# Fitting an antibody Fv to a winged helix DNA-binding protein

How does an antibody grip a surface where carboxylates, lysines and backbone groups lie beside an aromatic ring? Polar groups give up water when covered and need partners in return, while the ring calls for close packing. This is the problem posed by a site on a winged helix DNA-binding protein from Bacteroidales.

Target sequence: MEHVQSICLMRDLTRALAQLEGDLEEAFGLTLNGAMVLCAIGEDCVTASFVSEQTGCRPPLTSKVLNALEEKELLTRSLGKEDRRQVLVSLTPQGKELLARLKEHKFNLPQLPF

Starting Fv: VH: QVQLQESGPGLVKPSETLSLTCTVSGFDINDYTLHWVRQAPGKGLEWLGVISFEGSARYNTPFTSRLTISVDTSKNQFSLKLSSVTAADTAVYYCARSYHRAFDHWGQGTLVTVSS VL: EIVLTQSPDFQSVTPKEKVTITCRASQSVSILLHWYQQKPDQSPKLLIKHATTLESGIPSRFSGSGSGTDFTLTINSLEAEDAATYYCQQTYSSPYTFGQGTKLEIK

A model of the two together, with the target as the first chain:
Amino acid sequence: MEHVQSICLMRDLTRALAQLEGDLEEAFGLTLNGAMVLCAIGEDCVTASFVSEQTGCRPPLTSKVLNALEEKELLTRSLGKEDRRQVLVSLTPQGKELLARLKEHKFNLPQLPF
Amino acid sequence: QVQLQESGPGLVKPSETLSLTCTVSGFDINDYTLHWVRQAPGKGLEWLGVISFEGSARYNTPFTSRLTISVDTSKNQFSLKLSSVTAADTAVYYCARSYHRAFDHWGQGTLVTVSS
Amino acid sequence: EIVLTQSPDFQSVTPKEKVTITCRASQSVSILLHWYQQKPDQSPKLLIKHATTLESGIPSRFSGSGSGTDFTLTINSLEAEDAATYYCQQTYSSPYTFGQGTKLEIK
Repeated sequence: MEHVQSICLMRDLTRALAQLEGDLEEAFGLTLNGAMVLCAIGEDCVTASFVSEQTGCRPPLTSKVLNALEEKELLTRSLGKEDRRQVLVSLTPQGKELLARLKEHKFNLPQLPF
Repeated sequence: QVQLQESGPGLVKPSETLSLTCTVSGFDINDYTLHWVRQAPGKGLEWLGVISFEGSARYNTPFTSRLTISVDTSKNQFSLKLSSVTAADTAVYYCARSYHRAFDHWGQGTLVTVSS
Repeated sequence: EIVLTQSPDFQSVTPKEKVTITCRASQSVSILLHWYQQKPDQSPKLLIKHATTLESGIPSRFSGSGSGTDFTLTINSLEAEDAATYYCQQTYSSPYTFGQGTKLEIK
């Protein structure tokens, strides 16, 4: 496999991800990172660091995505009552409903070259 | 000391509603999610559902029509109601709390027998 | 629904031996796989969380490994008190599911 084939492969993957994110934005008003954060929280109450680890988003990006989702009232954040250094997140009822719709949505996924 | 304790009737007649309460202490329920799990005699564990402190609940698919989970944060309690019970609902019922997806503390369990 | 299949269902083991229990998921659960010990007439007790993390207060002879679909619980030097049934659990996707259990007995 030559370097040119690797670059073409990366372009095709980038296009597939852009198409997926376009579908998410149109159907749900979500970025890909937003959808991944909702999935990482799910039915649980977790720390922001847990979300960062599960999504692979670095802490600054995780914080930005959490802020955006909180502004949309899809999650809430609070300081942990047992350890006030912890920031805990959980989905609101609206966030859990959006996650359920997301799981049931039939994406028109592009064929990936892998 | 973190504690969860199930309570309720040990015998329920077929077609009636099974009703259980889990009383918690030693932790702030606002920081966790709370779950019900059951175990039929001699069988494995079956997850029933989850509730968060704001009262939002999710149920395992076979139970969506019969199961209600609720929480009363002022009493440090959460409850299970399972309607239209049959002998297949005979089990030990556990409550548990979840932190970062793992069920780190469980109640002692309470046996509920469905029999006429 | 994600099915967890444990192996073996039952094992009779001599003290101080190494014991390995496996759990296979029908699809990836990442590292959101946990191990519980249940002794007769007791509630389950968390041993290992997130595939590999030993829960506080659990003896170091217990360890977990794996990610994705294939997971292993290891007891490196079995003690008599370890006679119990062991369950794996996934919490990657609702509904959360448990393996069928592995019963360990002491010879």

All structures and binding outcomes here come from computed predictions, with nothing measured. HC and LC mark the binder's heavy and light chains, and numbering is sequential along each chain shown. Each variant is built on and compared with the reference, the best design up to that point.

## HC p.Thr33His and HC p.Arg101Lys

Q: Is predicted binding gained or reduced with HC p.Thr33His and HC p.Arg101Lys?

A: Reduced, so the starting design remains the reference. HC Thr33, in CDR-H1, hydrogen-bonds to target Asp44 and rests against Asp44 and Cys45. HC Arg101, in CDR-H3, bonds to the target backbone at Cys39, Ala40 and Ile41. The variant cannot be placed reliably. Histidine may crowd its site, or lysine may lack arginine's spread of hydrogen-bond donors.

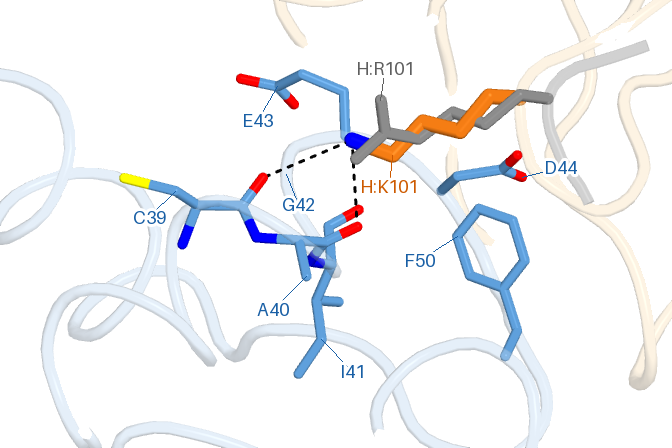
HC p.Arg101Lys, with the old side chain gray, the new one orange, and target residues Cys39 through Asp44 and Phe50 blue. In every panel, a dashed line is a polar contact in that particular model; only those that persist from model to model count as bonds in the text.

## HC p.Asp28Ser and HC p.Thr33Val

Q: How does the variant with HC p.Asp28Ser and HC p.Thr33Val stack up against the reference on predicted binding?

A: Ahead of it, and both CDR-H1 mutations are carried forward. HC Ser28 keeps the backbone hydrogen bond to target Glu82 but gives up aspartate's contact with target Lys81. HC Val33 still lies against target Asp44, without threonine's hydrogen bond or its contact with target Cys45. A methyl may fit here better than a hydroxyl, though this pair alone cannot assign the credit.

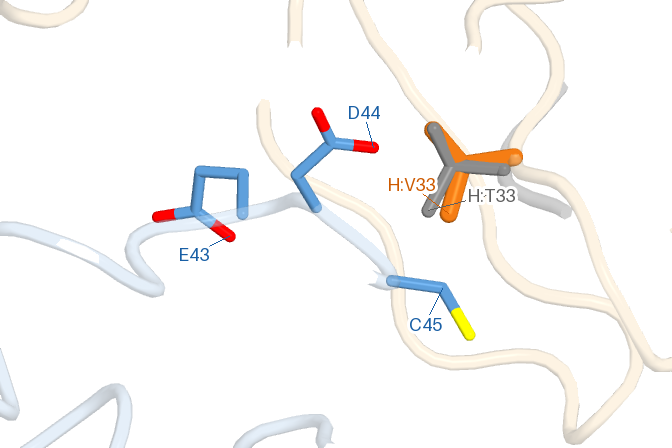
HC p.Thr33Val beside target Glu43, Asp44 and Cys45.

## HC p.Ser28Gly

Q: True or false: HC p.Ser28Gly would boost predicted affinity for the target.

A: False; predicted affinity goes down, and serine stays. Glycine makes the same backbone hydrogen bond to target Glu82, so the contacts do not explain the loss. Its extra flexibility may make CDR-H1 costlier to hold in shape.

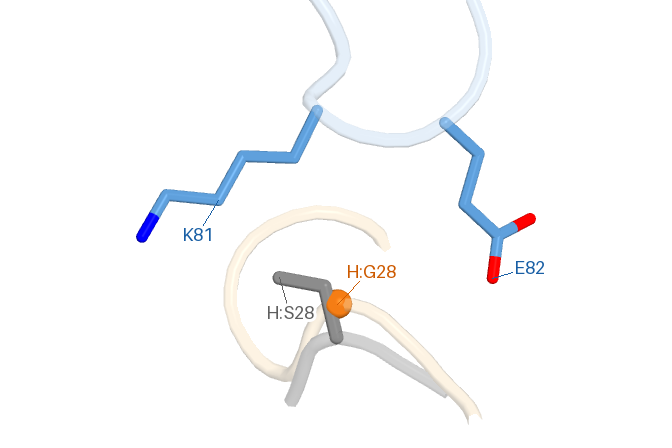
HC p.Ser28Gly beside target Lys81 and Glu82.

## HC p.Val50Arg and HC p.Ser98Trp

Q: Is the variant with HC p.Val50Arg and HC p.Ser98Trp expected to bind better or worse than the reference?

A: Far worse, and neither mutation is kept. HC Val50, in CDR-H2, sits against target Glu43, while HC Ser98, in CDR-H3, grazes target Asp44. No dependable arrangement emerges for the variant. Arginine offers a complementary charge, but both replacements are much larger, and either may overfill the space beside these acids.

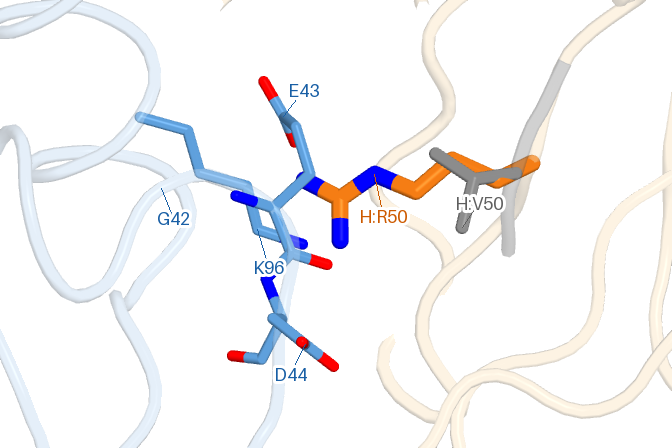
HC p.Val50Arg, overlaid on the reference pose, with target Glu43, Asp44 and Lys96.

## LC p.Tyr96Trp

Q: Would LC p.Tyr96Trp likely compromise the binder's modelled hold on the target?

A: Yes, the hold is predicted to weaken, so tyrosine stays. LC Tyr96, in CDR-L3, brushes target Glu43, whereas tryptophan finds no consistent target contact. The larger ring may fit poorly here, though so faint a lost contact is only a partial explanation.

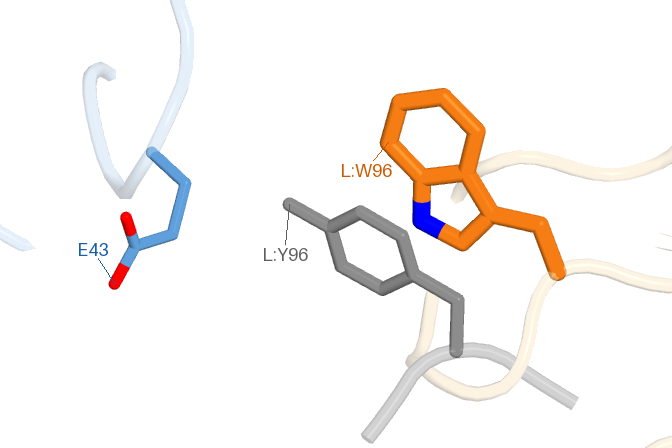
LC p.Tyr96Trp with target Glu43.

## HC p.His100Ser and LC p.Ile31Gln

Q: Is computed binding gained or reduced with HC p.His100Ser and LC p.Ile31Gln?

A: Greatly reduced, and the reference stands. HC His100, in CDR-H3, fits against target Val46, Thr47 and Phe50 and hydrogen-bonds to that threonine's side chain and backbone. LC Ile31, in CDR-L1, only skims target Gln54. The variant's placement is uncertain. Serine is plausibly too short to do histidine's work, but the glutamine may also contribute.

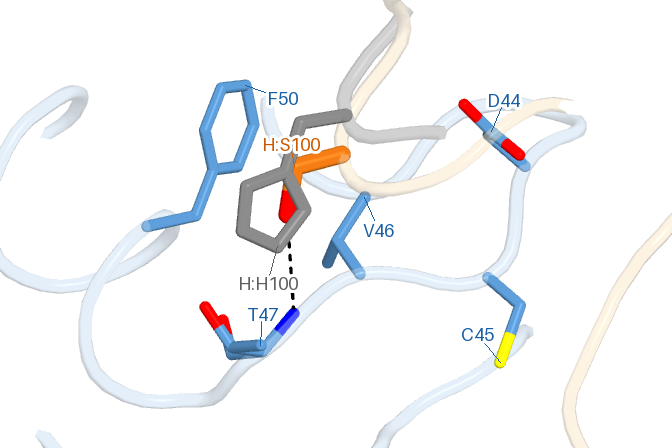
HC p.His100Ser with target Val46, Thr47 and Phe50.

## HC p.Ser98Thr

Q: How does the HC p.Ser98Thr variant compare with the reference on predicted binding?

A: It comes out ahead and becomes the reference. Where serine has only marginal contact with target Asp44, HC Thr98 makes a hydrogen bond. Serine makes such a bond in the starting design, so the hydroxyl is nothing new. Threonine's added methyl probably helps keep it pointed at the carboxylate.

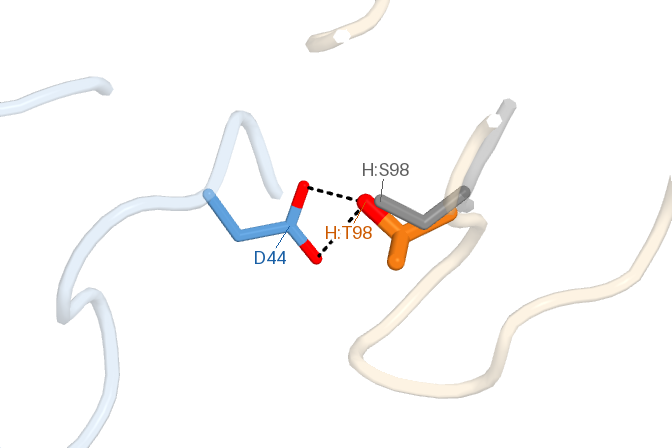
HC p.Ser98Thr beside target Asp44.

## HC p.Arg58Phe

Q: True or false: HC p.Arg58Phe would raise the binder's computed affinity.

A: False; computed affinity falls steeply, and arginine stays. HC Arg58, in CDR-H2, lies along target Glu43 and forms a salt bridge with it. With phenylalanine, the complex has no trustworthy geometry. A neutral ring offers a carboxylate neither opposite charge nor conventional hydrogen bonds, which likely accounts for the loss.

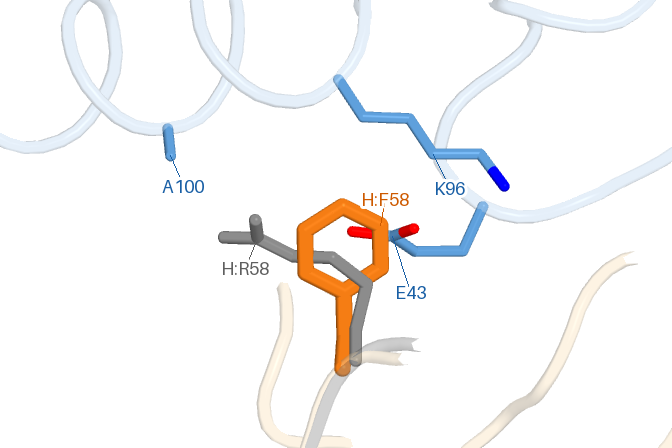
HC p.Arg58Phe, overlaid on the reference pose, with target Glu43, Lys96 and Ala100.

## HC p.His100Asn

Q: Is the HC p.His100Asn variant predicted to bind better or worse than the reference?

A: Neither; about the same, and histidine is retained. Asparagine hydrogen-bonds to the side chain and backbone of target Thr47 and still meets Phe50, but loses histidine's packing against Val46 and Thr47. Meanwhile HC Tyr99 settles against target Thr47, and LC Leu32 and LC His50 against target Phe50. Asparagine seems to cover the polar role while its neighbours make up the packing.

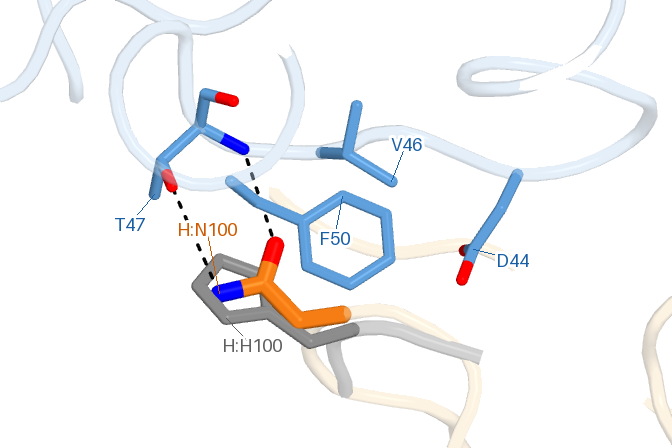
HC p.His100Asn with target Val46, Thr47 and Phe50.

## LC p.Tyr96Arg

Q: Would LC p.Tyr96Arg likely compromise the predicted hold on the target?

A: Yes, severely, and it is not kept. In place of tyrosine's light touch on target Glu43, arginine forms salt bridges with both Glu43 and Asp44. However, HC Thr98 loses its hydrogen bond to target Asp44. Arginine may compete for that carboxylate, and the new ion pairs may not repay the cost of stripping water from the charges.

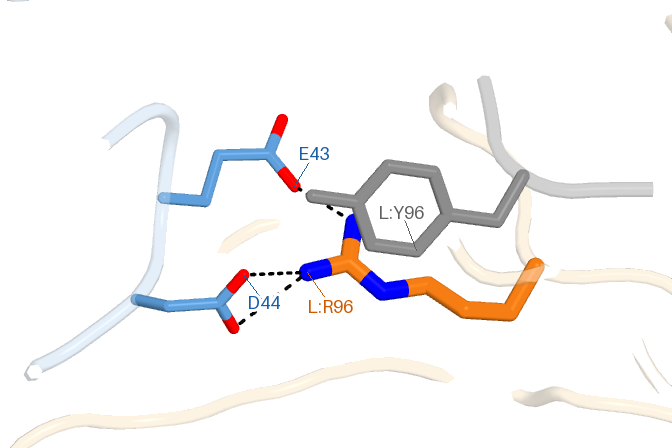
LC p.Tyr96Arg beside target Glu43 and Asp44.

## HC p.Val33Gln

Q: Is modelled binding gained or reduced with HC p.Val33Gln?

A: Sharply reduced, so valine stays. HC Val33 sits against target Asp44, and the glutamine variant yields no reliable complex. Although an amide could in principle bond to aspartate, the longer, more polar side chain probably does not fit where compact valine does.

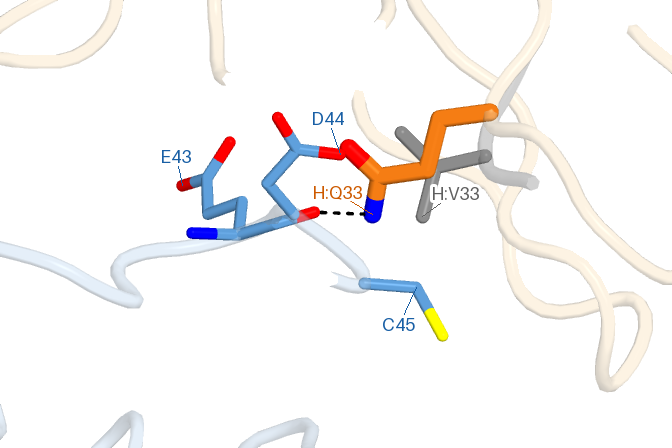
HC p.Val33Gln with target Glu43, Asp44 and Cys45.

## HC p.Arg101Leu

Q: How does the HC p.Arg101Leu variant stack up against the reference on expected binding?

A: Far behind it, and arginine is retained. In the reference, HC Arg101 hydrogen-bonds to the backbone of target Cys39 and Ala40, leans on target Asp44 and Phe50, and bonds to that aspartate through its own backbone. The variant's contacts cannot be assigned with confidence. Leucine's side chain has no donors, so losing the bonds to the target backbone is a likely cause.

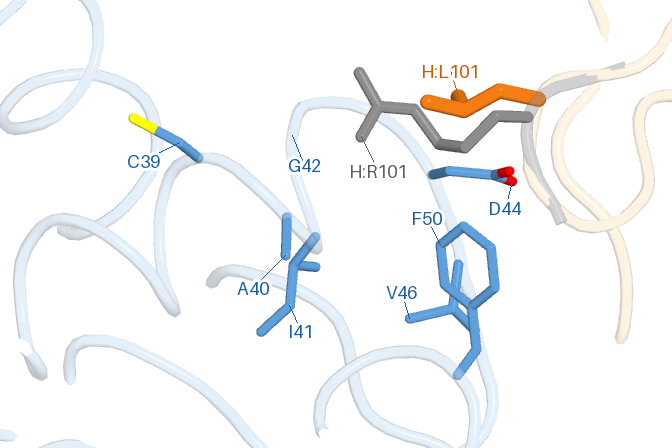
HC p.Arg101Leu, overlaid on the reference pose, with target Cys39, Ala40, Asp44 and Phe50.

## HC p.Phe27Asn and HC p.Arg58Lys

Q: True or false: HC p.Phe27Asn with HC p.Arg58Lys would boost predicted affinity.

A: False; predicted affinity drops a long way, and both are set aside. HC Asn27, in CDR-H1, hydrogen-bonds to target Glu82, which phenylalanine scarcely reaches. HC Lys58 still touches target Glu43, but loses the salt bridge and sits near the like charge of target Lys103.

Elsewhere, HC Ser28 loses its bond to target Glu82, HC Asn30 its contact with target Lys81, and HC Asp31 its contact with target Leu88. New hydrogen bonds from HC Tyr99 to target Gln86 and from HC His100 to the target Thr47 backbone evidently do not compensate. A shifted CDR-H1, poorer charge pairing or both could be responsible.

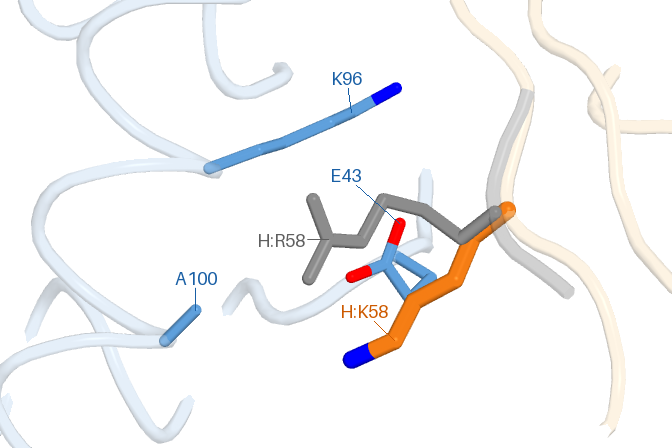
HC p.Arg58Lys with target Glu43, Lys96 and Ala100.

## HC p.Phe27Arg and LC p.Leu32Ile

Q: Is the variant with HC p.Phe27Arg and LC p.Leu32Ile predicted to bind better or worse than the reference?

A: Much worse, leaving the reference unchanged. HC Phe27 only grazes target Glu82, as LC Leu32 in CDR-L1 does target Phe50 and Gln54, and the variant has no well-defined placement. Such slight contacts do not explain so large a loss. Either original residue may support the shape of its loop.

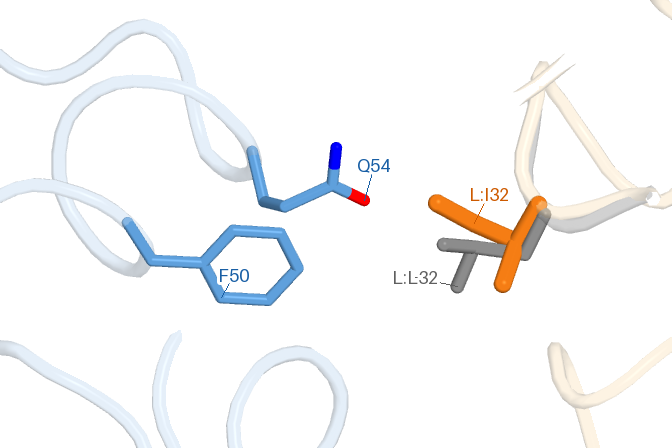
LC p.Leu32Ile, overlaid on the reference pose, with target Phe50 and Gln54.

## HC p.Val33Thr

Q: Would HC p.Val33Thr likely compromise the binder's computed hold?

A: Yes, by a wide margin, so valine stays. Both residues rest against target Asp44, and LC His50 even gains contact with target Phe50, so packing alone does not explain the result. Threonine here lacks the hydrogen bond it makes in the starting design, and its hydroxyl may be covered without a partner. This isolated reversal suggests that valine drives the earlier paired gain.

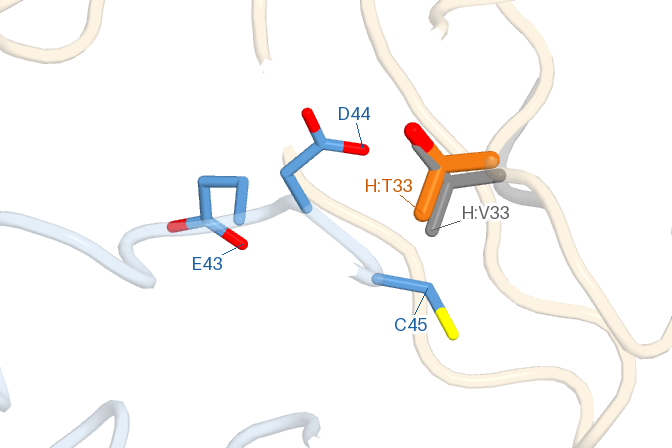
HC p.Val33Thr beside target Glu43, Asp44 and Cys45.

## LC p.Ile31Asn

Q: Is predicted binding gained or reduced with LC p.Ile31Asn?

A: Gained, and the mutation joins the reference. Isoleucine makes only glancing contact with target Gln54, whereas LC Asn31 hydrogen-bonds to it. Amides can both donate and accept, so the benefit probably comes from giving this helix residue a polar partner without adding bulk.

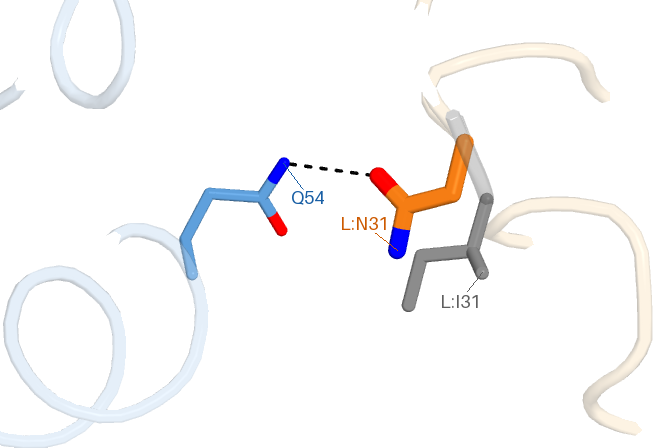
LC p.Ile31Asn beside target Gln54.

## HC p.Ser28Asp

Q: How does the HC p.Ser28Asp variant stack up against the reference on modelled binding?

A: Roughly level, and serine is retained. Both residues touch target Glu82 and bond to it through their backbone, and aspartate adds contact with target Lys81. Attraction to the lysine may offset repulsion from the glutamate. The tie is further evidence that HC Val33 is the useful half of the earlier pair.

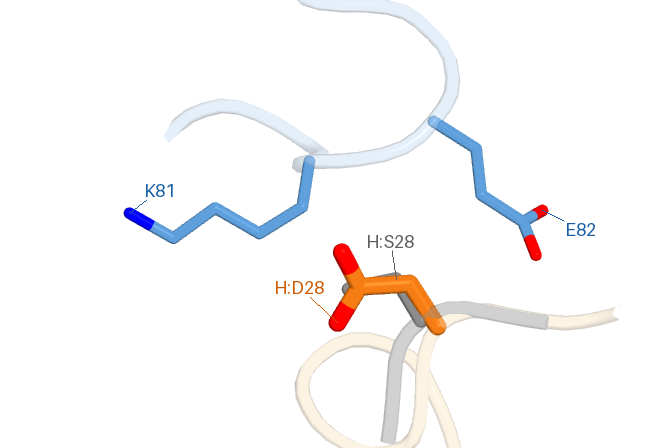
HC p.Ser28Asp beside target Lys81 and Glu82.

## HC p.Asp31Ile and HC p.His100Asp

Q: True or false: HC p.Asp31Ile with HC p.His100Asp would increase expected affinity.

A: False; expected affinity falls heavily, and neither is kept. Despite the like charge of nearby target Glu82, HC Asp31 in CDR-H1 bonds to the backbone of target Lys81 and Glu82 and nestles against Gly80, Lys81 and Leu88. Isoleucine's side chain cannot make those bonds. Replacing HC His100 with aspartate removes a ring from target Val46, Thr47 and Phe50 and brings negative charge toward an acidic region. The variant's geometry is unresolved, and either change could be to blame.

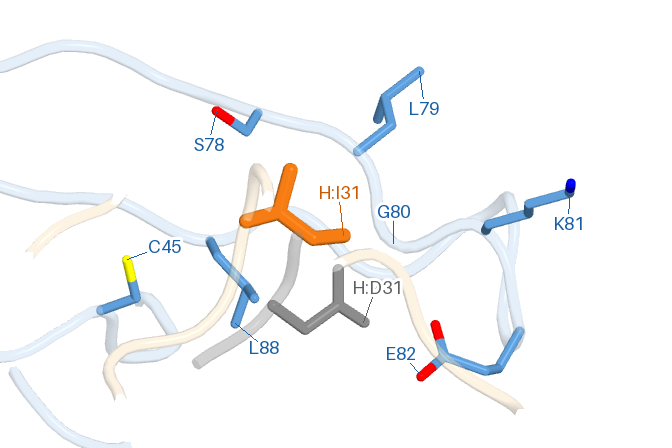
HC p.Asp31Ile with target Gly80, Lys81, Glu82 and Leu88.

## The design with HC p.Asp28Ser, HC p.Thr33Val, HC p.Ser98Thr and LC p.Ile31Asn

The best design overall carries these four mutations. It is predicted to bind far better than the start, and its interface is modelled with confidence.

Final Fv: VH: QVQLQESGPGLVKPSETLSLTCTVSGFSINDYVLHWVRQAPGKGLEWLGVISFEGSARYNTPFTSRLTISVDTSKNQFSLKLSSVTAADTAVYYCARTYHRAFDHWGQGTLVTVSS VL: EIVLTQSPDFQSVTPKEKVTITCRASQSVSNLLHWYQQKPDQSPKLLIKHATTLESGIPSRFSGSGSGTDFTLTINSLEAEDAATYYCQQTYSSPYTFGQGTKLEIK

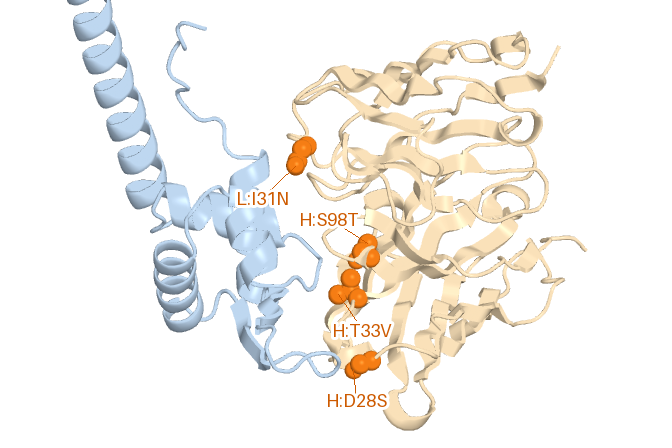
The whole final complex, with the target pale blue, the binder pale orange, and side chains that differ from the start as orange spheres.

## What this target wants from a binder

Around target Glu43 and Asp44, the predictions favor precisely placed partners: HC Arg58 for a salt bridge, HC Thr98 for a hydrogen bond, and compact, nonpolar HC Val33 for packing. They also favor HC Arg101, with its several donors, against the target backbone at Cys39 and Ala40.

At target Thr47 and Phe50, the preference is for a side chain that both bonds and packs, with HC His100 and HC Asn100 about equal. Toward the edges, LC Asn31 supplies an amide for target Gln54, and HC Asp31 engages the target backbone at Lys81 and Glu82, although it is never varied alone. HC position 28 accepts serine or aspartate.

The predictions disfavor glycine at HC 28, threonine or glutamine at HC 33, hydrophobic replacements for the two interface arginines, and tryptophan or arginine at LC 96. Paired mutations also counsel caution over swapping those arginines for lysine, enlarging HC 50 and HC 98, or replacing HC Phe27. An added salt bridge or hydrogen bond is best weighed against the existing contacts it may displace.